# Side-chain substitutions in an antibody Fv against a helix-turn-helix regulator

## The starting design

The starting design was an antibody Fv modelled against a helix-turn-helix transcriptional regulator from Alphaproteobacteria. All structures and binding effects described here are computed predictions, and experiments might show otherwise.

Target sequence: MSELERSQQPESGPARNEGDVTLSPRQTECLFWVQEGKSSRDIGVILGVSHRIVERHVFRACQKLGVKTRLQAVIRARTLGIISDPPRSDRRPRYT

Starting design: VH: QVQLQQSDAELVKPGASVKISCKASGYTFTDYGIHWVKQKPEQGLEWIGYIQPDNSITKYNEKFKGKATLTADKSSSTAYMQLNSLTSEDSAVYFCKMHGGGYWGQGTTLTVSS VL: DIVMTQSQKFMSTSLGNRVSVTCKASQNIYFFLAWFQQKPGQSPKTLIYSASNRHSGVPDRFTGSGSGTDFTLTINNVQSEDLAEYFCQQSYSFPLTFGGGTKLEIK

In silico complex, binder last:
Amino acid sequence: MSELERSQQPESGPARNEGDVTLSPRQTECLFWVQEGKSSRDIGVILGVSHRIVERHVFRACQKLGVKTRLQAVIRARTLGIISDPPRSDRRPRYT
Amino acid sequence: QVQLQQSDAELVKPGASVKISCKASGYTFTDYGIHWVKQKPEQGLEWIGYIQPDNSITKYNEKFKGKATLTADKSSSTAYMQLNSLTSEDSAVYFCKMHGGGYWGQGTTLTVSS
Amino acid sequence: DIVMTQSQKFMSTSLGNRVSVTCKASQNIYFFLAWFQQKPGQSPKTLIYSASNRHSGVPDRFTGSGSGTDFTLTINNVQSEDLAEYFCQQSYSFPLTFGGGTKLEIK
């Protein structure tokens, strides 16, 4: 993982500037669900926010990660260890 | 600042219905969902469901389907929970909660008594 | 439904001590866990979200840790105002579910 960070930013939110690419917890939540194939509207239902808020978080995540698309953001976040790979032991659905 | 102001305590008879309100201020009401939570002494907290005011999408805990109905009025920035066919098991404190923040209403005590 | 288990219903400690409240999920919930504090007669307050992130205004002596199925809220340097009940909640899967709570008493 590329690591540019650890200046503590004075911020009321949880963001940290460790390793220079630090996503907010909300941005990280959104990318987790993007990697699960959820649309911004689906993510809005899951997280209990409007889809406009989800889109803003994904957009900001793309900016912080230096990419243009949400797929690229997921791939980059995975590479940097910001999010883990999708569940493997999770059953893929056997329709249960 | 963000505030969630709930309606006053209710004392009602079994079989009645009640509608608890949760008026939001200090943020854009349609941006965040409103959750409803039930608390009985010694039984902890139970999630009832949520509503997204922007589009009125709801999700319910299966235990509360048919018991609770969640609505929201964008023009007054107010969420509502109606509880039907009340029994003594519905006596509890009910909280509304804004999803993405640490903001909870003050609670509404419902007492169902014959 | 995902069952959230707080195995200690009551805990007792002294001022200045360190206490740890545990929470176990019945399946992997990744980091989708919050901790709430409820003082007697009050509504709950959010302490920790996304497993380890303090909500605004929460003292640094509260820390959250863990991921997957095992989570811990640690209170360092316990103060008298920490007399409360502490709940975990998962937000990974509907229905959202809470742990049974842990009441902290201060001697």

Residues are numbered sequentially along each chain, without an antibody numbering scheme. The light chain lay against the target's helical surface from Pro25 to Trp33, mainly through aromatic side chains. The heavy chain surrounded target Val45 to Ser50, where a helix ends in a loop, and hydrogen-bonded to its backbone. Heavy-chain Asp31 and Asp54 formed salt bridges with target Arg52. Each trial modified the current lead, the best design up to that point.

## Trial 1: light-chain Asn53→Ala

Light-chain Asn53→Ala was predicted to enhance affinity relative to the starting design. Both side chains at this CDR-L2 position rested against target Pro25. A methyl group may suit that nonpolar ring better than an amide, which is costly to strip of water. The variant became the current lead.

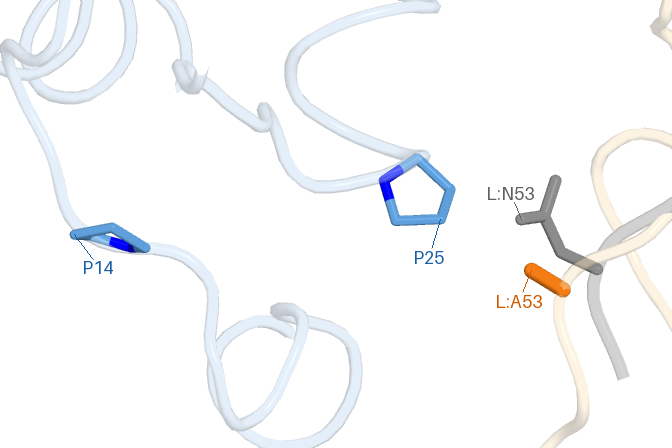
Light-chain Asn53→Ala with target Pro14 and Pro25, showing the old side chain in gray, the new in orange and the target's residues in blue. The close-ups each come from a single predicted structure, whose polar contacts are dashed; the description keeps to bonds found in a majority of the models.

## Trial 2: heavy-chain Gly101→Pro and light-chain Tyr30→Asn

The form with heavy-chain Gly101→Pro and light-chain Tyr30→Asn performed worse in the model than the current lead. In CDR-L1, asparagine kept the tyrosine's contact with target Phe32 but lost Pro87. In CDR-H3, proline grazed target Arg26, where glycine had lacked a consistent contact. Their effects could not be separated, and neither was kept.

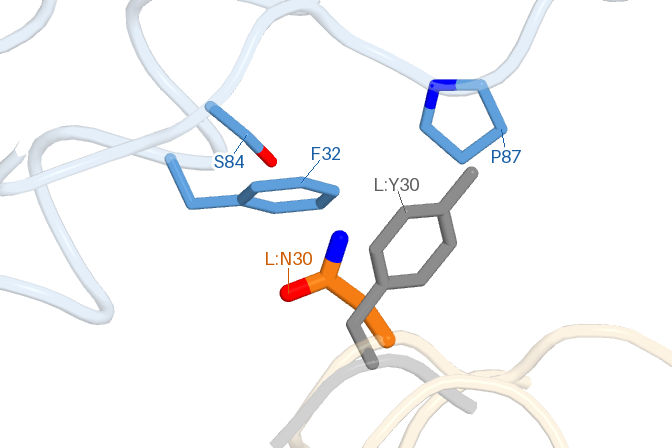
Light-chain Tyr30→Asn with target Phe32, Ser84 and Pro87.

## Trial 3: heavy-chain Asp54→Leu and light-chain Phe32→Leu

Heavy-chain Asp54→Leu with light-chain Phe32→Leu appeared to compromise predicted binding severely. The variant could not be placed reliably, leaving its contacts unknown. The pair removed both a charge partner for target Arg52 and a ring lying against target Glu29, Phe32 and Trp33. Either loss could have mattered, and the lead was unchanged.

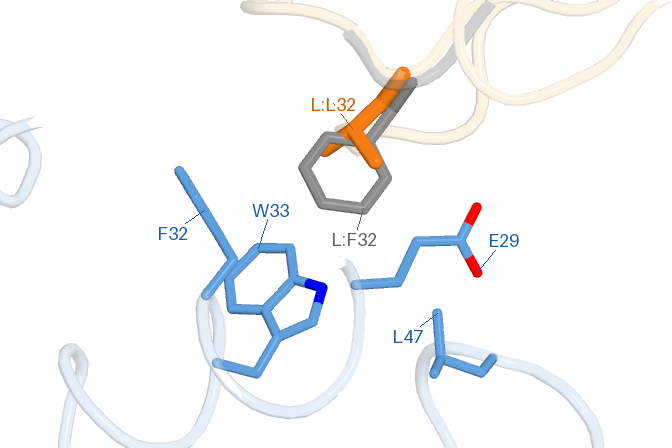
Light-chain Phe32→Leu, laid onto the earlier design's pose, with target Glu29, Phe32 and Trp33.

## Trial 4: light-chain Phe31→Tyr

Light-chain Phe31→Tyr amounted to a large downgrade in predicted binding and was discarded. Phenylalanine had touched target Thr28, Glu29 and Phe32. In a repositioned complex, tyrosine retained only Thr28 and hydrogen-bonded to its backbone. Accommodating the hydroxyl apparently cost more in packing than the new bond returned.

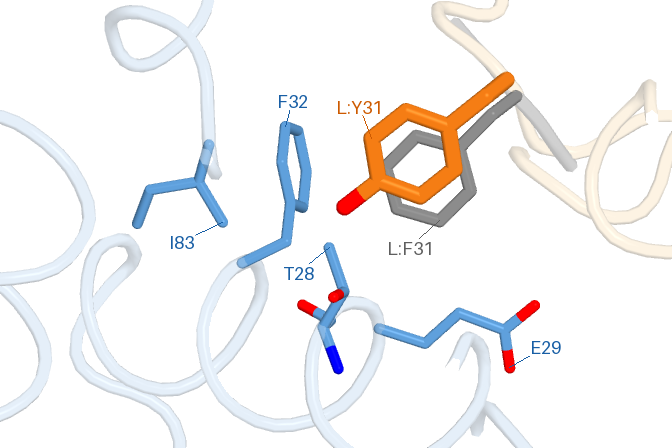
Light-chain Phe31→Tyr with target Thr28, Glu29 and Phe32.

## Trial 5: heavy-chain Asp31→Ser and light-chain Phe32→Tyr

Heavy-chain Asp31→Ser with light-chain Phe32→Tyr came out far behind the current lead in the predictions, and both were dropped. No dependable binding geometry emerged. Serine could not reproduce the salt bridge to target Arg52, while tyrosine added a hydroxyl to the ring beside target Phe32 and Trp33. The responsibility of each remained uncertain.

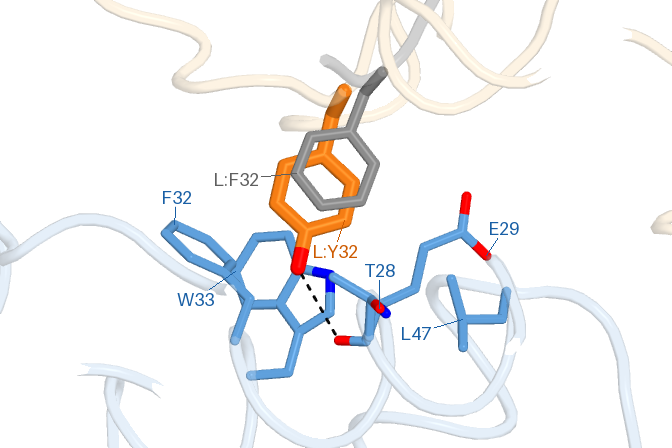
Light-chain Phe32→Tyr with target Glu29, Phe32 and Trp33.

## Trial 6: heavy-chain Tyr32→Thr and light-chain Tyr30→Phe

Heavy-chain Tyr32→Thr with light-chain Tyr30→Phe was expected to lower affinity. Phenylalanine preserved the contacts with target Phe32 and Pro87, whereas threonine traded packing against target Val49 for a hydrogen bond to the Gly48 backbone. The Fv moved, and heavy-chain Gln52 bonded to the Val49 backbone. These polar gains may not have offset the lost packing, although neither substitution was isolated. Neither was retained.

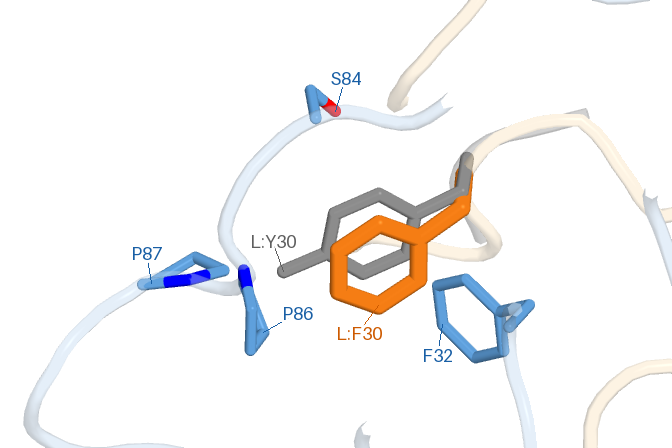
Light-chain Tyr30→Phe with target Phe32 and Pro87.

## Trial 7: heavy-chain Gln52→Leu and light-chain Tyr30→Asn

Heavy-chain Gln52→Leu with light-chain Tyr30→Asn was predicted to enhance affinity over the current lead. In CDR-H2, glutamine had only brushed the target's Gly48–Ser50 loop, whereas leucine settled against Val49 and Ser50. Asparagine again gave up target Pro87, and heavy-chain Tyr50 lost its packing against target Val45. Closer nonpolar contact with the loop was a plausible contributor, but credit belonged to the pair, which was carried forward.

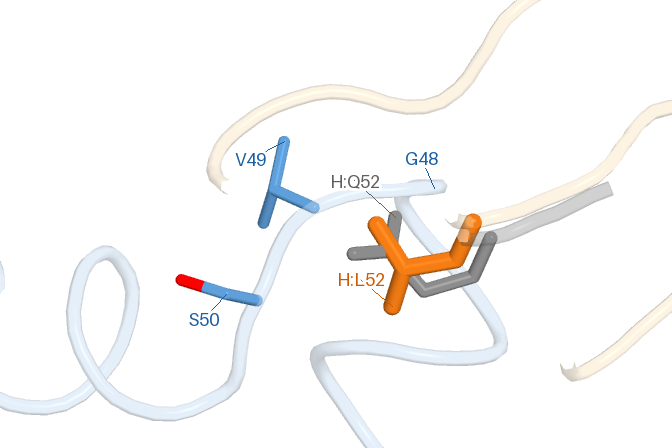
Heavy-chain Gln52→Leu with target Gly48, Val49 and Ser50.

## Trial 8: light-chain Phe32→His

The light-chain Phe32→His form performed far worse in the model than the current lead and was set aside. Histidine still met target Phe32 and Trp33 but lost Glu29, and the complex rearranged, restoring heavy-chain Tyr50 packing against target Val45. Together with the leucine and tyrosine variants, this suggested a site sensitive to both ring shape and polarity.

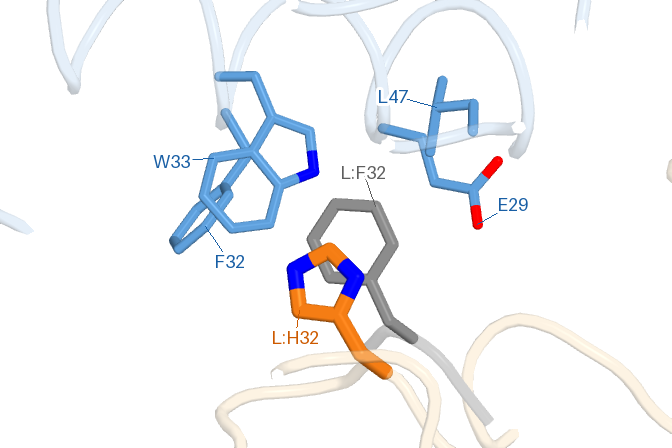
Light-chain Phe32→His with target Glu29, Phe32 and Trp33.

## Trial 9: heavy-chain Gly101→Pro and light-chain His55→Ala

Heavy-chain Gly101→Pro with light-chain His55→Ala appeared neutral for predicted binding. Neither position engaged the target consistently before or after, although the Fv sat differently. Proline was thus tolerated in this combination, which cautioned against blaming it alone for trial 2. The current lead stood.

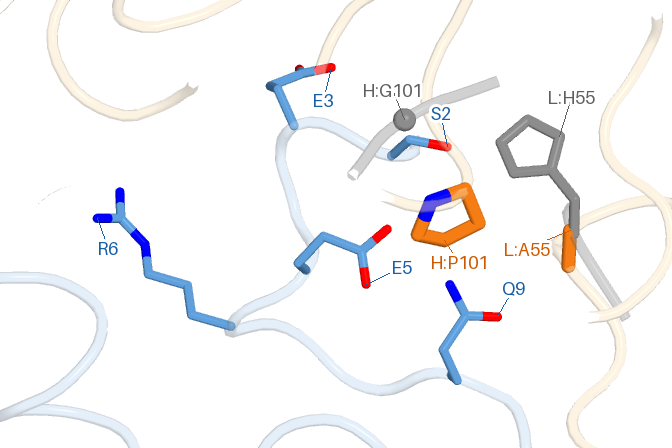
Heavy-chain Gly101→Pro and light-chain His55→Ala with target Ser2, Glu3, Glu5, Arg6 and Gln9.

## Trial 10: light-chain Ala53→Asn

Light-chain Ala53→Asn represented a downgrade in predicted binding, so alanine stayed. Contact with target Pro25 persisted with either residue. This reversal agreed with trial 1 and supported the inference that a small nonpolar group suited the proline better than an amide.

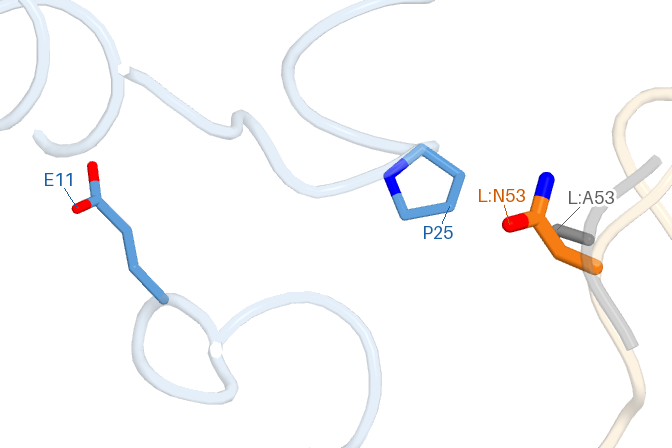
Light-chain Ala53→Asn with target Glu11 and Pro25.

## Trial 11: heavy-chain Tyr27→Gln and Tyr50→Val

Heavy-chain Tyr27→Gln with Tyr50→Val came out behind the current lead in the predictions and was not adopted. Position 27 made no lasting target contact in either form. Valine lost the tyrosine's hydrogen bond to the target Val45 backbone and its packing against Gly48. As the Fv resettled, heavy-chain Leu52 moved from target Val49 and Ser50 to Val45 and Gly48, and heavy-chain Ile57 left Val45. Tyr50 may have anchored this region, though an indirect effect of Gln27 remained possible.

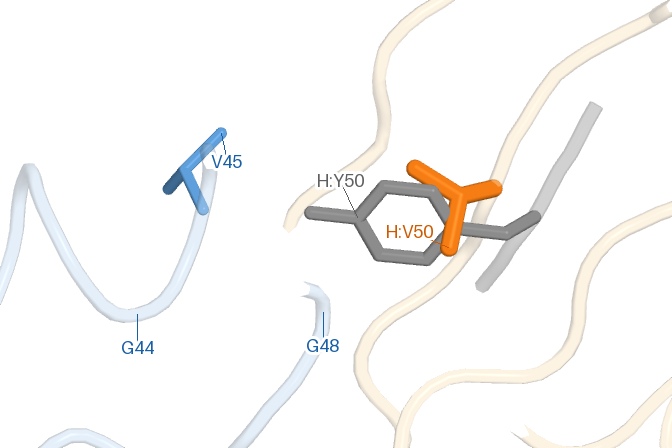
Heavy-chain Tyr50→Val with target Gly44, Val45 and Gly48.

## Trial 12: light-chain Tyr92→Glu

Light-chain Tyr92→Glu was expected to lower affinity and was not kept. The CDR-L3 tyrosine had spanned target Phe32 and Trp33, but glutamate reached only Trp33 in an altered orientation of the Fv. A flexible, charged side chain was probably a poor cover for this aromatic surface.

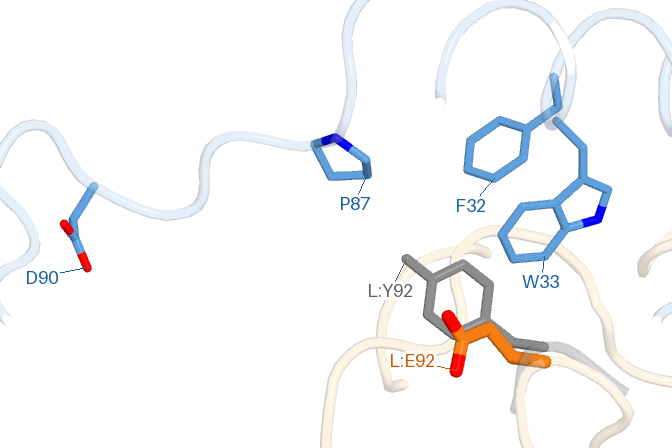
Light-chain Tyr92→Glu with target Phe32 and Trp33.

## Trial 13: light-chain His55→Ala

Light-chain His55→Ala alone was predicted to preserve affinity. Neither residue held a persistent target contact at this CDR-L2 position. Heavy-chain Tyr32 and Met98 gained contact with target Leu4 without evident benefit, and the lead remained as it was.

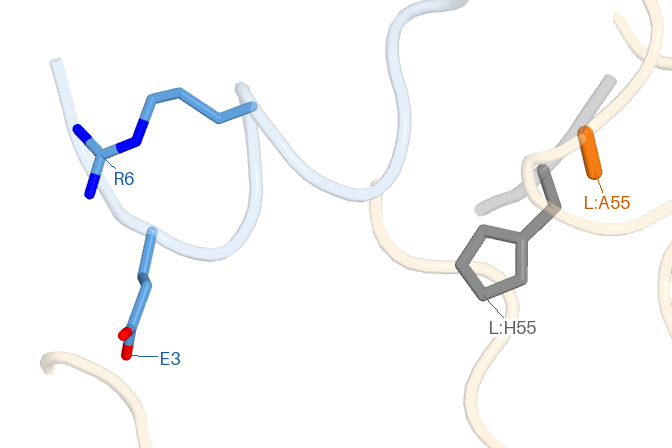
Light-chain His55→Ala with target Glu3 and Arg6.

## Trial 14: heavy-chain Asp31→Leu

The heavy-chain Asp31→Leu form performed on a par with the current lead in the model and did not replace it. Leucine lost the salt bridge to target Arg52 but kept the backbone hydrogen bond with Ser50 and the packing against Ile53. The charge therefore seemed dispensable, perhaps because heavy-chain Asp54 also paired with Arg52. This pointed toward light-chain Phe32→Tyr in trial 5, although serine was never tested alone.

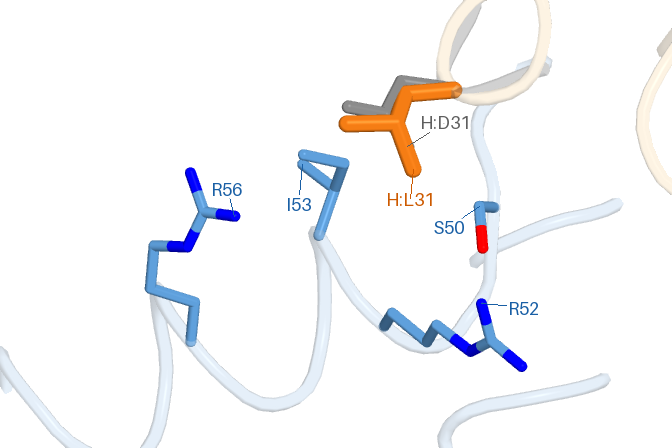
Heavy-chain Asp31→Leu with target Ser50, Arg52 and Ile53.

## Trial 15: heavy-chain His99→Thr and light-chain Leu96→His

Heavy-chain His99→Thr with light-chain Leu96→His appeared to boost predicted binding, and both entered the lead. In CDR-H3, His99 had hydrogen-bonded to the target Leu47 backbone and touched Leu47 and Gly48. Threonine instead bonded to the Gly48 backbone and lay against Gly48 and Val49. Its compact shape may have fitted the loop better. Light-chain position 96 made no stable target contact with either residue, but could have contributed indirectly.

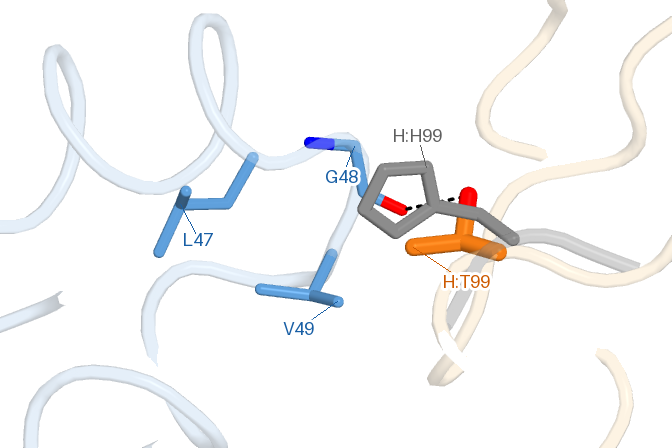
Heavy-chain His99→Thr with target Leu47, Gly48 and Val49.

## Trial 16: heavy-chain Leu52→Gln and light-chain Asn30→Tyr

Heavy-chain Leu52→Gln with light-chain Asn30→Tyr amounted to a neutral change in predicted binding, leaving the lead in place. Glutamine gave up target Ser50 but touched Val49 and hydrogen-bonded to its backbone, while tyrosine recovered target Pro87. Since this reversed trial 7 without penalty, that pair's advantage apparently depended on the surrounding sequence.

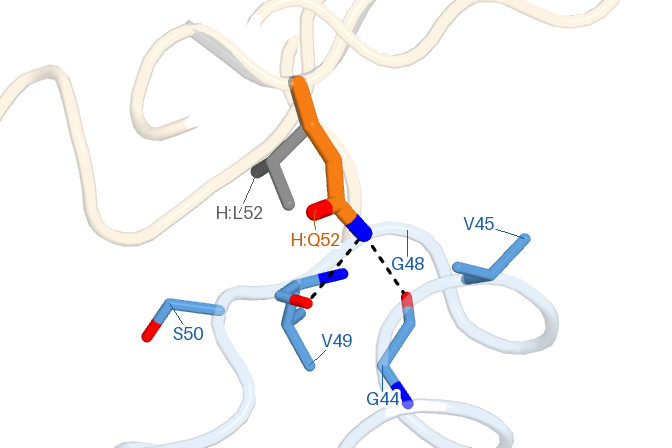
Heavy-chain Leu52→Gln with target Gly48, Val49 and Ser50.

## The final design

The best design overall came from trial 15. It carried heavy-chain Gln52→Leu and His99→Thr with light-chain Tyr30→Asn, Asn53→Ala and Leu96→His. Its interface was confidently modelled, and its predicted binding was far better than that of the starting design.

Final design: VH: QVQLQQSDAELVKPGASVKISCKASGYTFTDYGIHWVKQKPEQGLEWIGYILPDNSITKYNEKFKGKATLTADKSSSTAYMQLNSLTSEDSAVYFCKMTGGGYWGQGTTLTVSS VL: DIVMTQSQKFMSTSLGNRVSVTCKASQNINFFLAWFQQKPGQSPKTLIYSASARHSGVPDRFTGSGSGTDFTLTINNVQSEDLAEYFCQQSYSFPHTFGGGTKLEIK

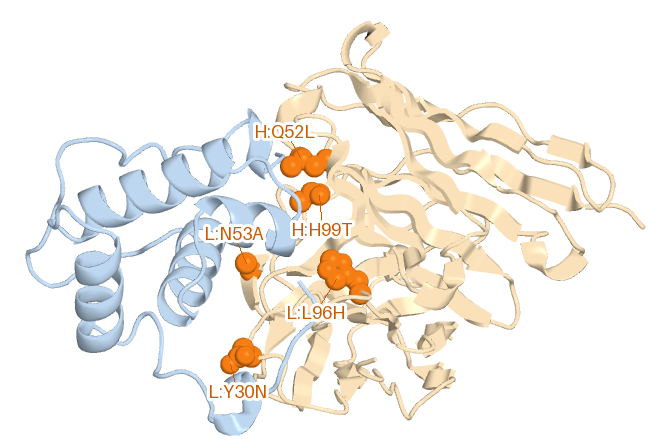
The whole final complex, with the target in pale blue, the binder in pale orange and side chains that differ from the start as orange spheres.

## What the target wants from a binder

Against target Thr28, Glu29, Phe32 and Trp33, the predictions favored aromatic cover from light-chain Phe31, Phe32 and Tyr92. They argued against a hydroxyl at light-chain position 31, histidine at 32 and glutamate at 92; leucine and tyrosine at 32 also fared badly, though only in pairs. Beside target Pro25, light-chain position 53 did better with a small nonpolar side chain than with an amide.

Along target Val45 to Ser50, the predictions favored close packing combined with hydrogen bonds to the backbone. Paired trials supported keeping tyrosines at heavy-chain positions 32 and 50 and placing threonine at 99. Heavy-chain Asp54 remained a prudent partner for target Arg52, whereas heavy-chain position 31 accepted leucine. Heavy-chain position 52 and light-chain position 30 allowed either of two pairings in the final background, and light-chain position 55 tolerated alanine. Throughout, the predictions gave little reason to sacrifice established aromatic packing for a new hydrogen bond.